The target is a secreted protein with this sequence: MSGEFEALQRHEIGAPASSSNAGESCMKSASCLVGLSLLLAAATAHAQTSPVCPPLPPASGLQWNELAGADYLVCKAVTADGRQVVGVMLTTRDPAMTLARDRRAEKGQIQQEDFYWYKLDLGGRDMPGTESRRVTVVELGKKRYAQLWIDGASTEELASMQAMVQNMDLQPASLALQR

The starting design is a 69-residue minibinder: NEKELRKKVEKFTKQAMEEDGLGFEIIVKLNVLTLVIVGDTLAAGKDGLDDKKLKAFVKEQYKEFKDYF

Backbone model:
Amino acid sequence: MSGEFEALQRHEIGAPASSSNAGESCMKSASCLVGLSLLLAAATAHAQTSPVCPPLPPASGLQWNELAGADYLVCKAVTADGRQVVGVMLTTRDPAMTLARDRRAEKGQIQQEDFYWYKLDLGGRDMPGTESRRVTVVELGKKRYAQLWIDGASTEELASMQAMVQNMDLQPASLALQR
Amino acid sequence: NEKELRKKVEKFTKQAMEEDGLGFEIIVKLNVLTLVIVGDTLAAGKDGLDDKKLKAFVKEQYKEFKDYF
């Protein structure tokens, strides 16, 4: 009885993968993958919910570069050749970005929130090669902001990335930042 | 006081970008970097530093993150 209870306490301590029990042969290493997947999922559920970037469409060929802090999550989608094409910053602080009405471009909707995409405001300068760049800020809820930007190589890529971003589910990551 | 902190961080981040030879044609990166650095400053308890020390901290943070952006 006492030995089984102590073994259960060691298991309950949730020491990842470091268990050395002699029972199931994979409790030290191999069961770690299946049992660790279950234990990792349980440990993740126990410890905390960490914000993660929303899933990218598999056919997009994009990968996230993620940067997370206490009250922000930055997600930058990069192409296979390393070009940064989309950015999403989720934050609890108002970005306070000035978005001039005369820079307003396409209308969009994300999370049932209407917004406009804006052309970059470069101090009144028209810079070649910026026609397919956009920025916006959307308030998803109280103290929940999404700053979105796109650096497209063409108007076709811009439209494709606008559609992709507008279909993202930002709620899980945005709500996780409020905790 | 967070509004004042954000203004100082934005100022020092902008100065670091200018010293690095970068123009401000990419306003989004300055805005994102400023909020990242403000968040890290608050989390580290460094929001009470005087301007000289805060500027040095912001420059360190900028150097850490500039290649990400």
């Amino acid at each position: 009885m006492s030995g089984e209870f102590e073994a259960l306490q060691r298991h309950e301590i949730g020491a990842p993968a470091s268990s050395s029990n002699a029972g199931e042969s994979c409790m030290k290493s191999a069961s770690c993958l299946v049992g660790l997947s279950l234990l990792l999922a349980a440990a993740t559920a126990h410890a905390q919910t960490s914000p993660v970037c929303p899933p990218l469409p598999p056919a997009s060929g994009l990968q996230w570069n993620e940067l997370a802090g206490a009250d922000y999550l930055v997600c930058k989608a990069v192409t296979a050749d390393g070009r940064q094409v989309v950015g999403v910053m989720l934050t609890t602080r108002d970005p306070a970005m000035t978005l001039a009405r005369d820079r307003r471009a396409e209308k969009g909707q994300i999370q049932q929130e209407d917004f406009y995409w804006y052309k970059l405001d470069l101090g009144g300068r028209d810079m070649p090669g910026t026609e397919s760049r956009r920025v916006t800020v959307v308030e998803l809820g109280k103290k929940r902001y999404a700053q979105l930007w796109i650096d497209g190589a063409s108007t076709e890529e811009l439209a494709s990335m606008q559609a992709m971003v507008q279909n993202m589910d930002l709620q899980p990551a945005s709500l996780a930042l409020q905790r | 006081n967070e509004k004042e902190l954000r203004k100082k961080v934005e100022k020092f981040t902008k100065q670091a970008m200018e010293e690095d030879g970068l123009g401000f044609e990419i306003i989004v990166k300055l805005n994102v970097l400023t909020l990242v650095i403000v968040g890290d400053t608050l989390a580290a308890g460094k929001d009470g530093l005087d301007d000289k020390k805060l500027k040095a901290f912001v420059k360190e943070q900028y150097k850490e993150f500039k290649d990400y952006f």

All structures and outcomes here are computed with a structural model, so they are plausible predictions that no measurement has confirmed.

What does V36A, in the binder's second helix, do to the complex? Predicted affinity is about the same. Val36 touches the target's Leu67 and Tyr72, while the shorter alanine reaches only Tyr72, at no apparent cost. A mutation is kept only if it improves the prediction, so the starting design remains the parent, the one that new designs are made from and compared with.

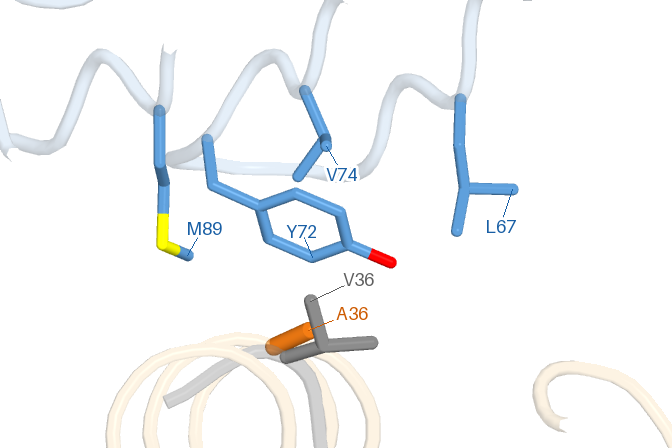
V36A near the target's Leu67 and Tyr72, with the old side chain in gray, the new one in orange and target residues in blue. The close-ups each come from a single predicted structure, whose polar contacts are dashed; only those that persist from model to model count as bonds in the text.

How about an aromatic ring in the same place, V36F? This design is expected to be a weaker binder and is dropped. The model cannot place it reliably, so there are no new contacts to compare. The ring may be too large for the space beside the target's Leu67 and Tyr72.

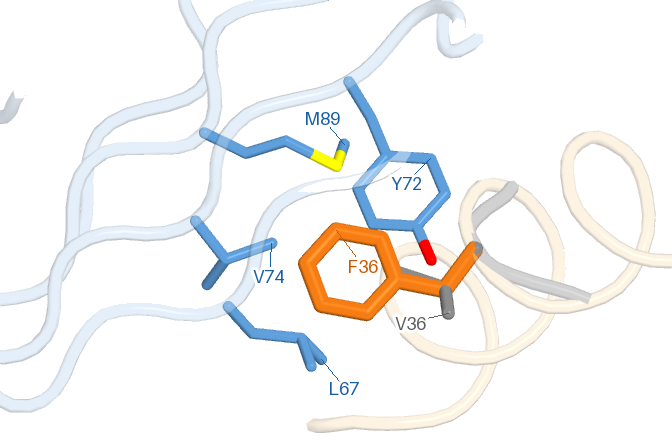
V36F laid onto the parent's pose, beside the target's Leu67 and Tyr72.

Does F65W, in the third helix, make a difference? Predicted affinity hardly moves. Tryptophan rests against the target's Leu67 just as phenylalanine does, and its larger ring finds no additional partner.

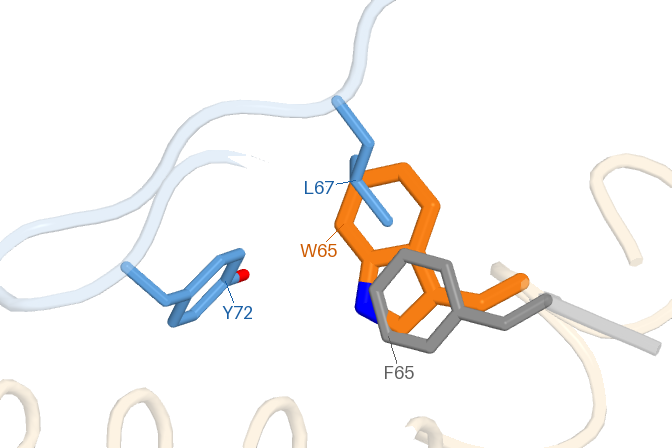
F65W with the target's Leu67 and Tyr72.

What happens with Y68V, at the end of that helix? The complex is predicted to be about as stable as before. Tyr68 lies along the target's Asn65, Glu66, Leu67, Val74 and Lys76. It hydrogen bonds to the backbone of Asn65 and Val74, and through its own backbone to Lys76. Valine only grazes Leu67, Lys76 and Gln84, which suggests that tyrosine's network is worth less than it looks.

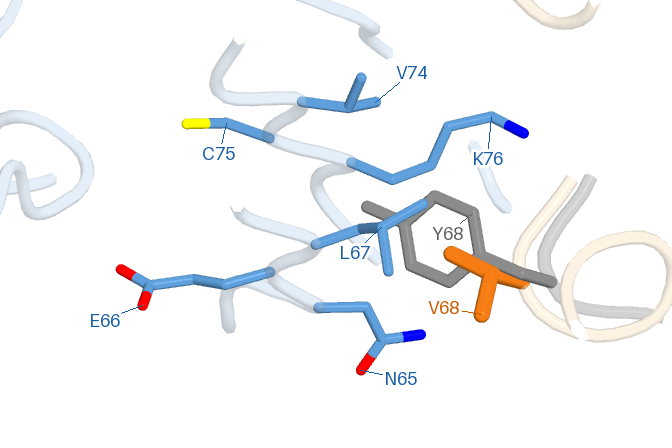
Y68V beside the target's Asn65, Leu67, Val74 and Lys76.

And proline there, Y68P? Again, predicted affinity is level with the parent's. Of tyrosine's interactions, proline retains only the backbone hydrogen bond to the target's Lys76. Proline often disrupts helices, but this close to the chain's end there is probably little to disrupt.

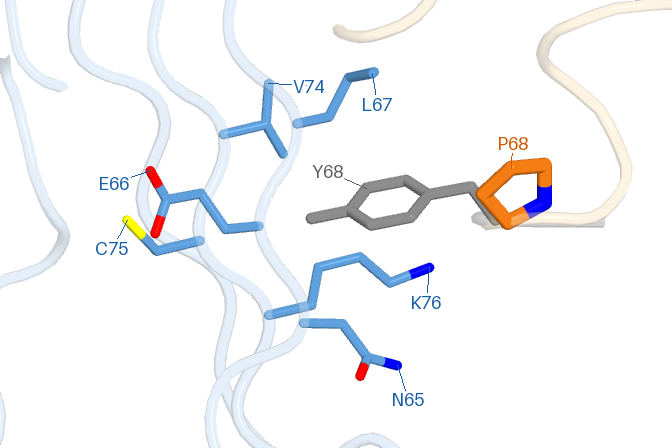
Y68P with the target's Leu67, Val74 and Lys76.

Back in the second helix, what does V28I do? The design is expected to bind about as well as the parent. Isoleucine keeps valine's contacts with the target's Val135 and Trp149 and also reaches Met97. Meanwhile the binder's Arg6 stops leaning on the target's Pro95, which may offset the gain.

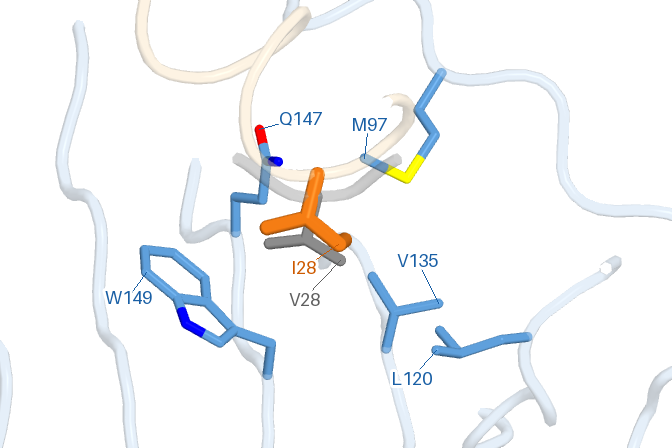
V28I among the target's Met97, Val135 and Trp149.

How does a small polar residue fare at position 68, with Y68N? There is no real change in predicted affinity. Asparagine merely brushes the target's Lys76, another sign that this parent does not depend on the tyrosine's contacts.

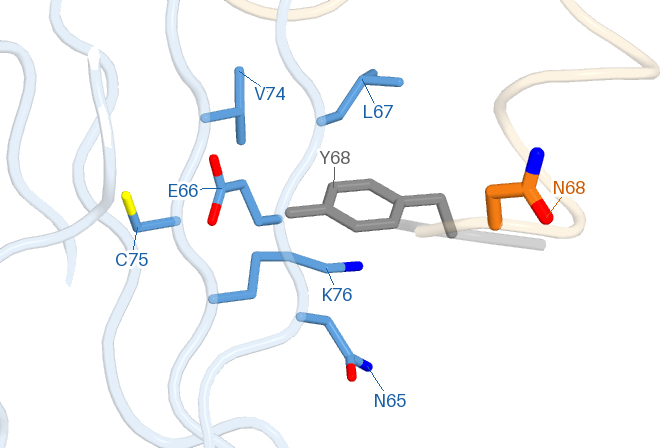
Y68N near the target's Asn65, Leu67 and Lys76.

What about F69V, at the binder's last residue? The mutation is predicted to stabilize the complex, and this design becomes the parent. Phenylalanine sits against the target's Leu67 and Val74, whereas valine makes a backbone hydrogen bond to Lys76. The binder's Tyr68 also lets go of the target's Asn65 and Glu66. Perhaps a smaller side chain lets the chain's end settle more comfortably by Lys76.

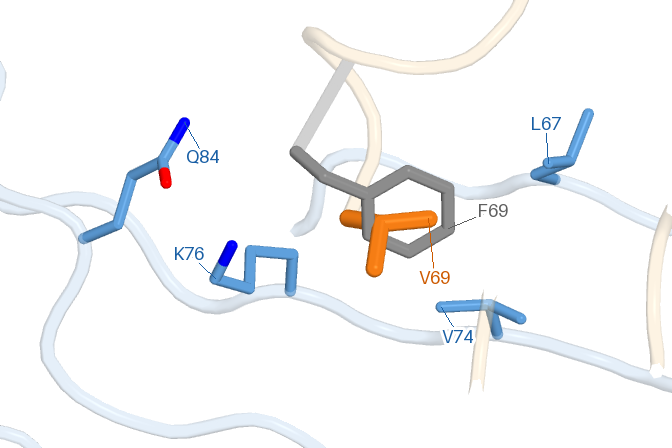
F69V with the target's Leu67, Val74 and Lys76.

On this parent, what comes of Y68W? Predicted affinity stays roughly where it was, so tyrosine remains. Tyr68 now touches just the target's Leu67, while tryptophan adds Asn65, Glu66 and a backbone hydrogen bond to Lys76. Covering more of this target strand seems to bring little.

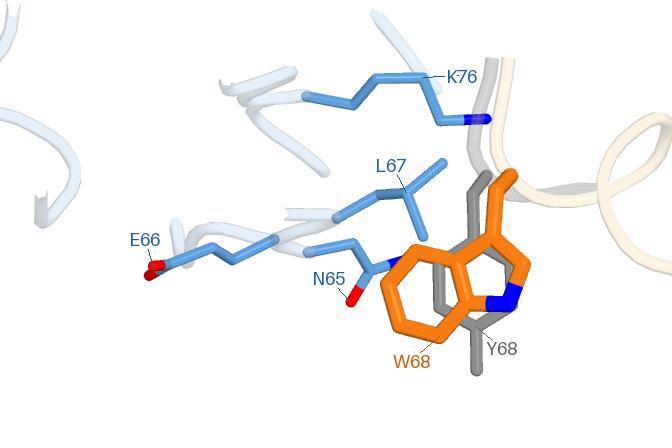
Y68W alongside the target's Asn65, Glu66, Leu67 and Lys76.

What is the effect of L35T, in the second helix? Predicted affinity is higher, and the mutation is carried forward. Leucine contacts the target's Met89 and Pro95, and threonine contacts Met89 and Thr91. The binder's Asn31 gains a hydrogen bond to the target's Gln147, while the binder's Arg6 trades its bond to the backbone of the target's Asp94 for contact with Ala96. The shorter side chain may give neighboring polar groups room to pair up.

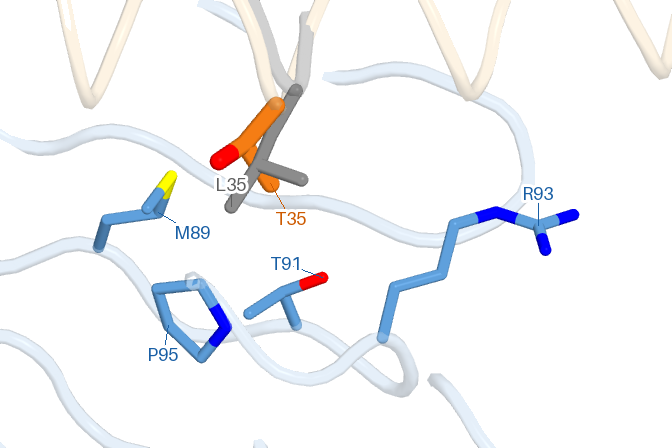
L35T among the target's Met89, Thr91, Arg93 and Pro95.

What if the chain ends in glutamine, with V69Q? This is predicted to destabilize the complex, so valine stays. Valine's backbone bond to the target's Lys76 gives way to a side-chain bond to Lys76 and a backbone bond to Gln84. The binder's Tyr68 also regains the target's Asn65 and Glu66. These contacts do not readily explain the decline.

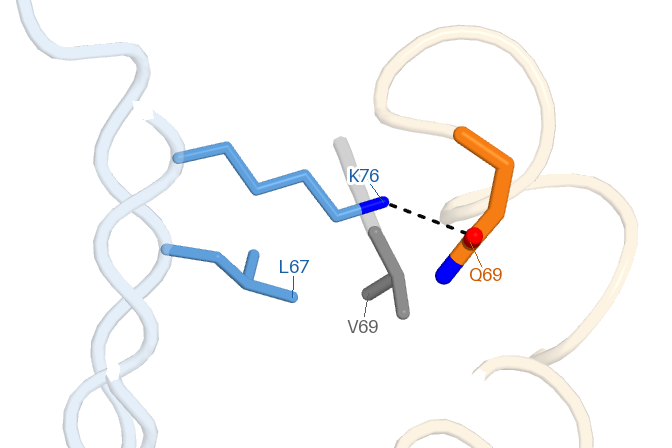
V69Q next to the target's Leu67 and Lys76.

How does the first helix respond to R6Q? The design is expected to be a comparable binder and is not kept. Arg6 hydrogen bonds to the backbone of the target's Pro95 and lies against Pro95 and Ala96, whereas glutamine bonds to the backbone of Asp94. Among other shifts, the target's Arg93 loses its salt bridge with the binder's Glu2 but engages the binder's Thr35 and Val38, so gains and losses may cancel.

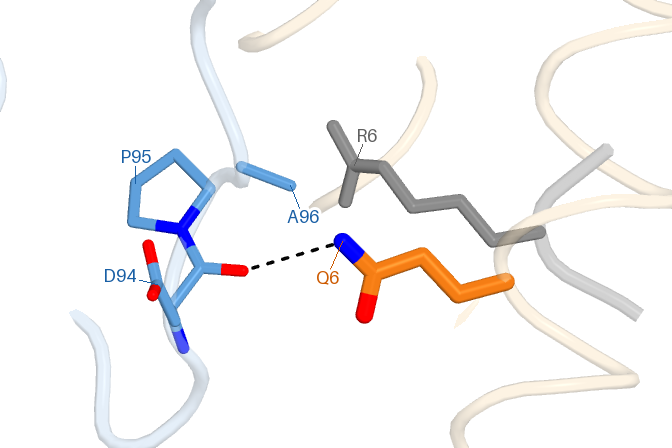
R6Q by the target's Asp94, Pro95 and Ala96.

What does a charge at position 65, F65K, do? This design is expected to be a stronger binder and takes over as the parent. Lysine still touches the target's Leu67, presumably through its hydrocarbon stem, so a ring appears unnecessary. Elsewhere, Thr35 leaves the target's Thr91, Val38 meets the target's Arg93, and Asp40 hydrogen bonds to the backbone of the target's Ala70. The benefit may come from this reseating of the binder's second helix.

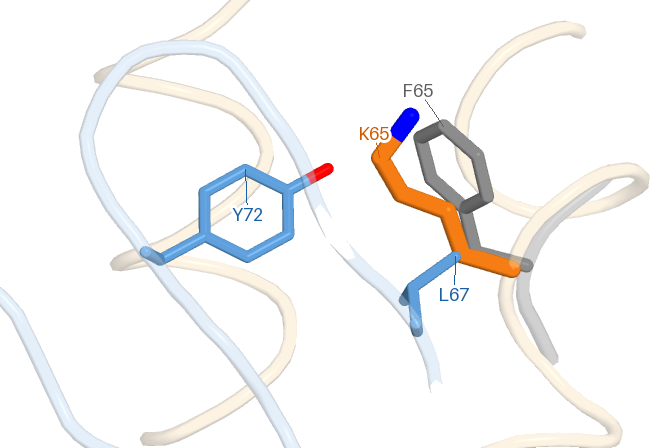
F65K with the target's Leu67 and Tyr72.

What follows when Y68F removes the tyrosine's hydroxyl? Predicted affinity is lower, and Tyr68 is retained. Either ring touches the target's Leu67, but the binder's newly formed links to the target's Arg93 and Ala70 disappear. Since earlier parents tolerate much larger changes here, the cost is probably indirect and particular to this parent.

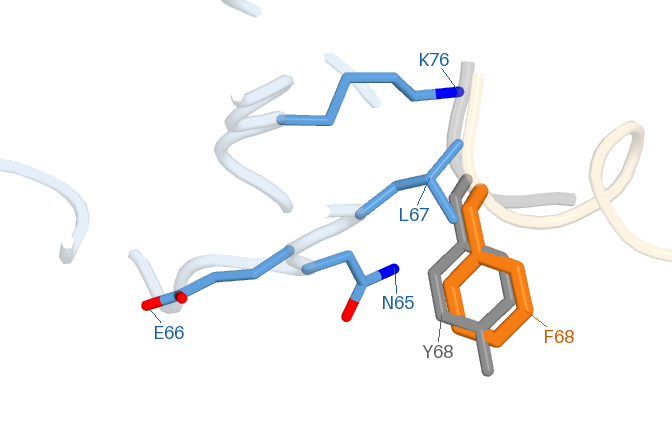
Y68F beside the target's Asn65, Glu66, Leu67 and Lys76.

How does V36A play out on the current parent? Once more, predicted affinity is essentially unchanged, and valine stays. Both side chains reach the target's Tyr72, so a small nonpolar group seems sufficient.

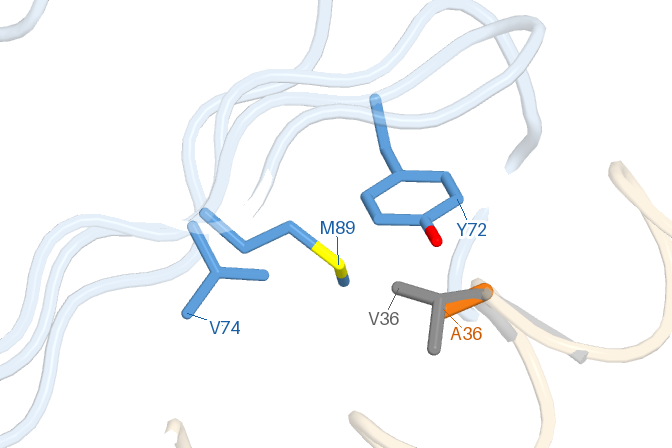
V36A with the target's Tyr72, Val74 and Met89.

What about N31E, in the second helix? The mutation is predicted to destabilize the complex and is set aside. Asn31 lies against the target's Met97 and hydrogen bonds to Gln147 and the backbone of Pro95. Glutamate keeps only the Met97 contact, and the binder's Val38 and Asp40 lose their links to the target's Arg93 and Ala70. A likely reason is that asparagine's amide can both donate and accept hydrogen bonds, while the longer, charged glutamate can only accept them.

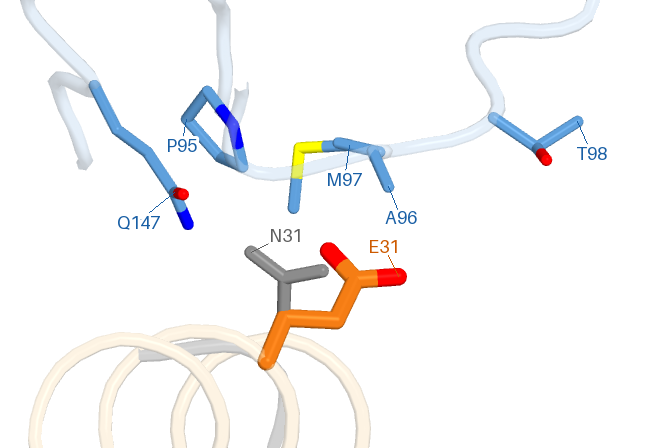
N31E among the target's Pro95, Met97 and Gln147.

Does I26D, in the loop before the second helix, change anything? Predicted affinity is higher, making this the new parent. Neither residue has a lasting contact with the target, but the neighbors gain some: the binder's Phe24 and Glu25 meet the target's Leu122, and its Ile27 meets the target's Met97. Aspartate suits exposed positions and the start of a helix, so it may help hold this stretch in a useful shape.

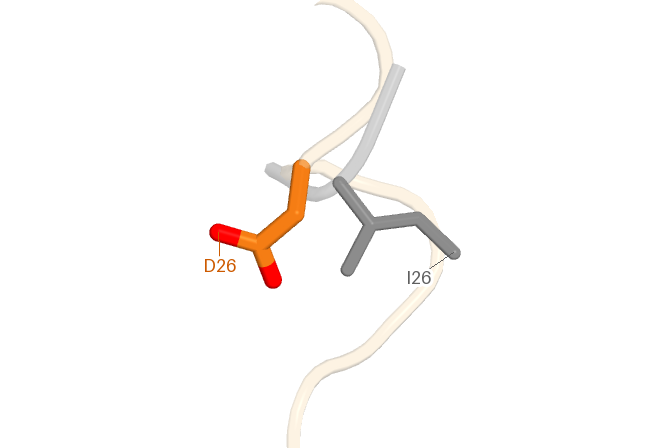
I26D, with no target residue close enough to be drawn.

In the same loop, what does F24H do? The design is expected to bind about as strongly as the parent, which keeps its place. Phenylalanine touches the target's Leu122, Arg125 and Met127, and histidine only Leu122, suggesting that the other contacts add little.

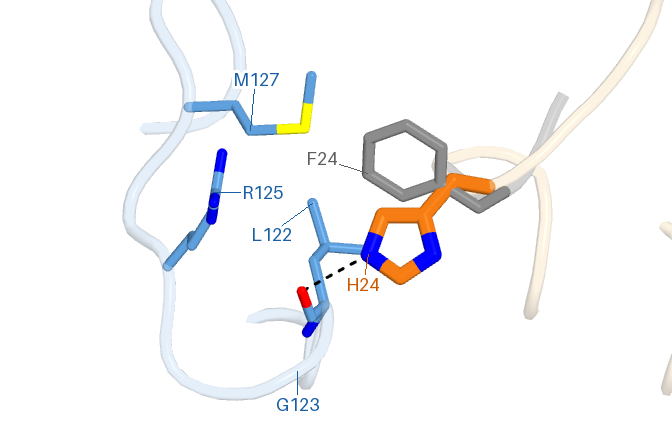
F24H near the target's Leu122, Arg125 and Met127.

The best design overall carries I26D, L35T, F65K and V69 in place of Phe69 (F69V), and is expected to be a far stronger binder than the start. Its sequence is: NEKELRKKVEKFTKQAMEEDGLGFEDIVKLNVLTTVIVGDTLAAGKDGLDDKKLKAFVKEQYKEKKDYV

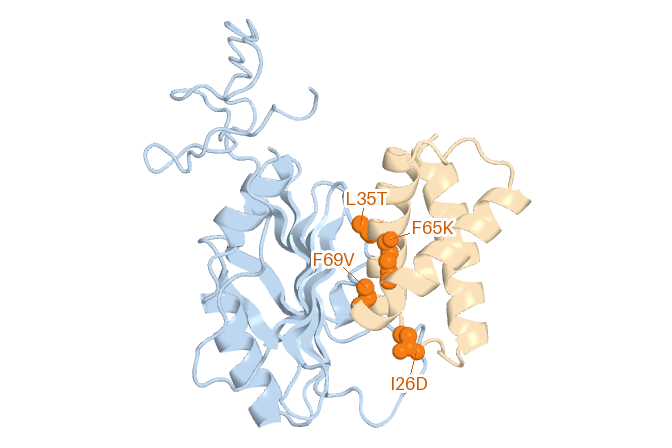
The final complex, with the target in pale blue, the binder in pale orange and side chains that differ from the start as orange spheres.

So what does this target want from a binder? The predictions favor an interface built on the second helix, with modest nonpolar side chains along it. Ile27 meets the target's Met97 and the loop from Leu120 to Leu122. Val28 and Val32 cover the target's Trp149, Val135 and Met89, and Val36 meets the target's Tyr72, where alanine also serves. Polar residues complete this face: an amide at 31 for the target's Gln147 and Pro95 backbone, threonine at 35 beside its Met89 and Arg93, and aspartate at 40 for its Tyr72 and Ala70 backbone.

Around the edges, the binder's Glu2 and Val38 engage the target's Arg93, while Arg6 and Phe24 each tolerate the substitution tried. The predictions prefer aspartate at 26, lysine at 65 against the target's Leu67, and valine at 69 with its backbone bonded to the target's Lys76, each in place of a more hydrophobic residue. They disfavor a bulky ring at 36, glutamate at 31 and glutamine at 69. Position 68 is mostly forgiving, though with Lys65 in place tyrosine is predicted to do better than phenylalanine.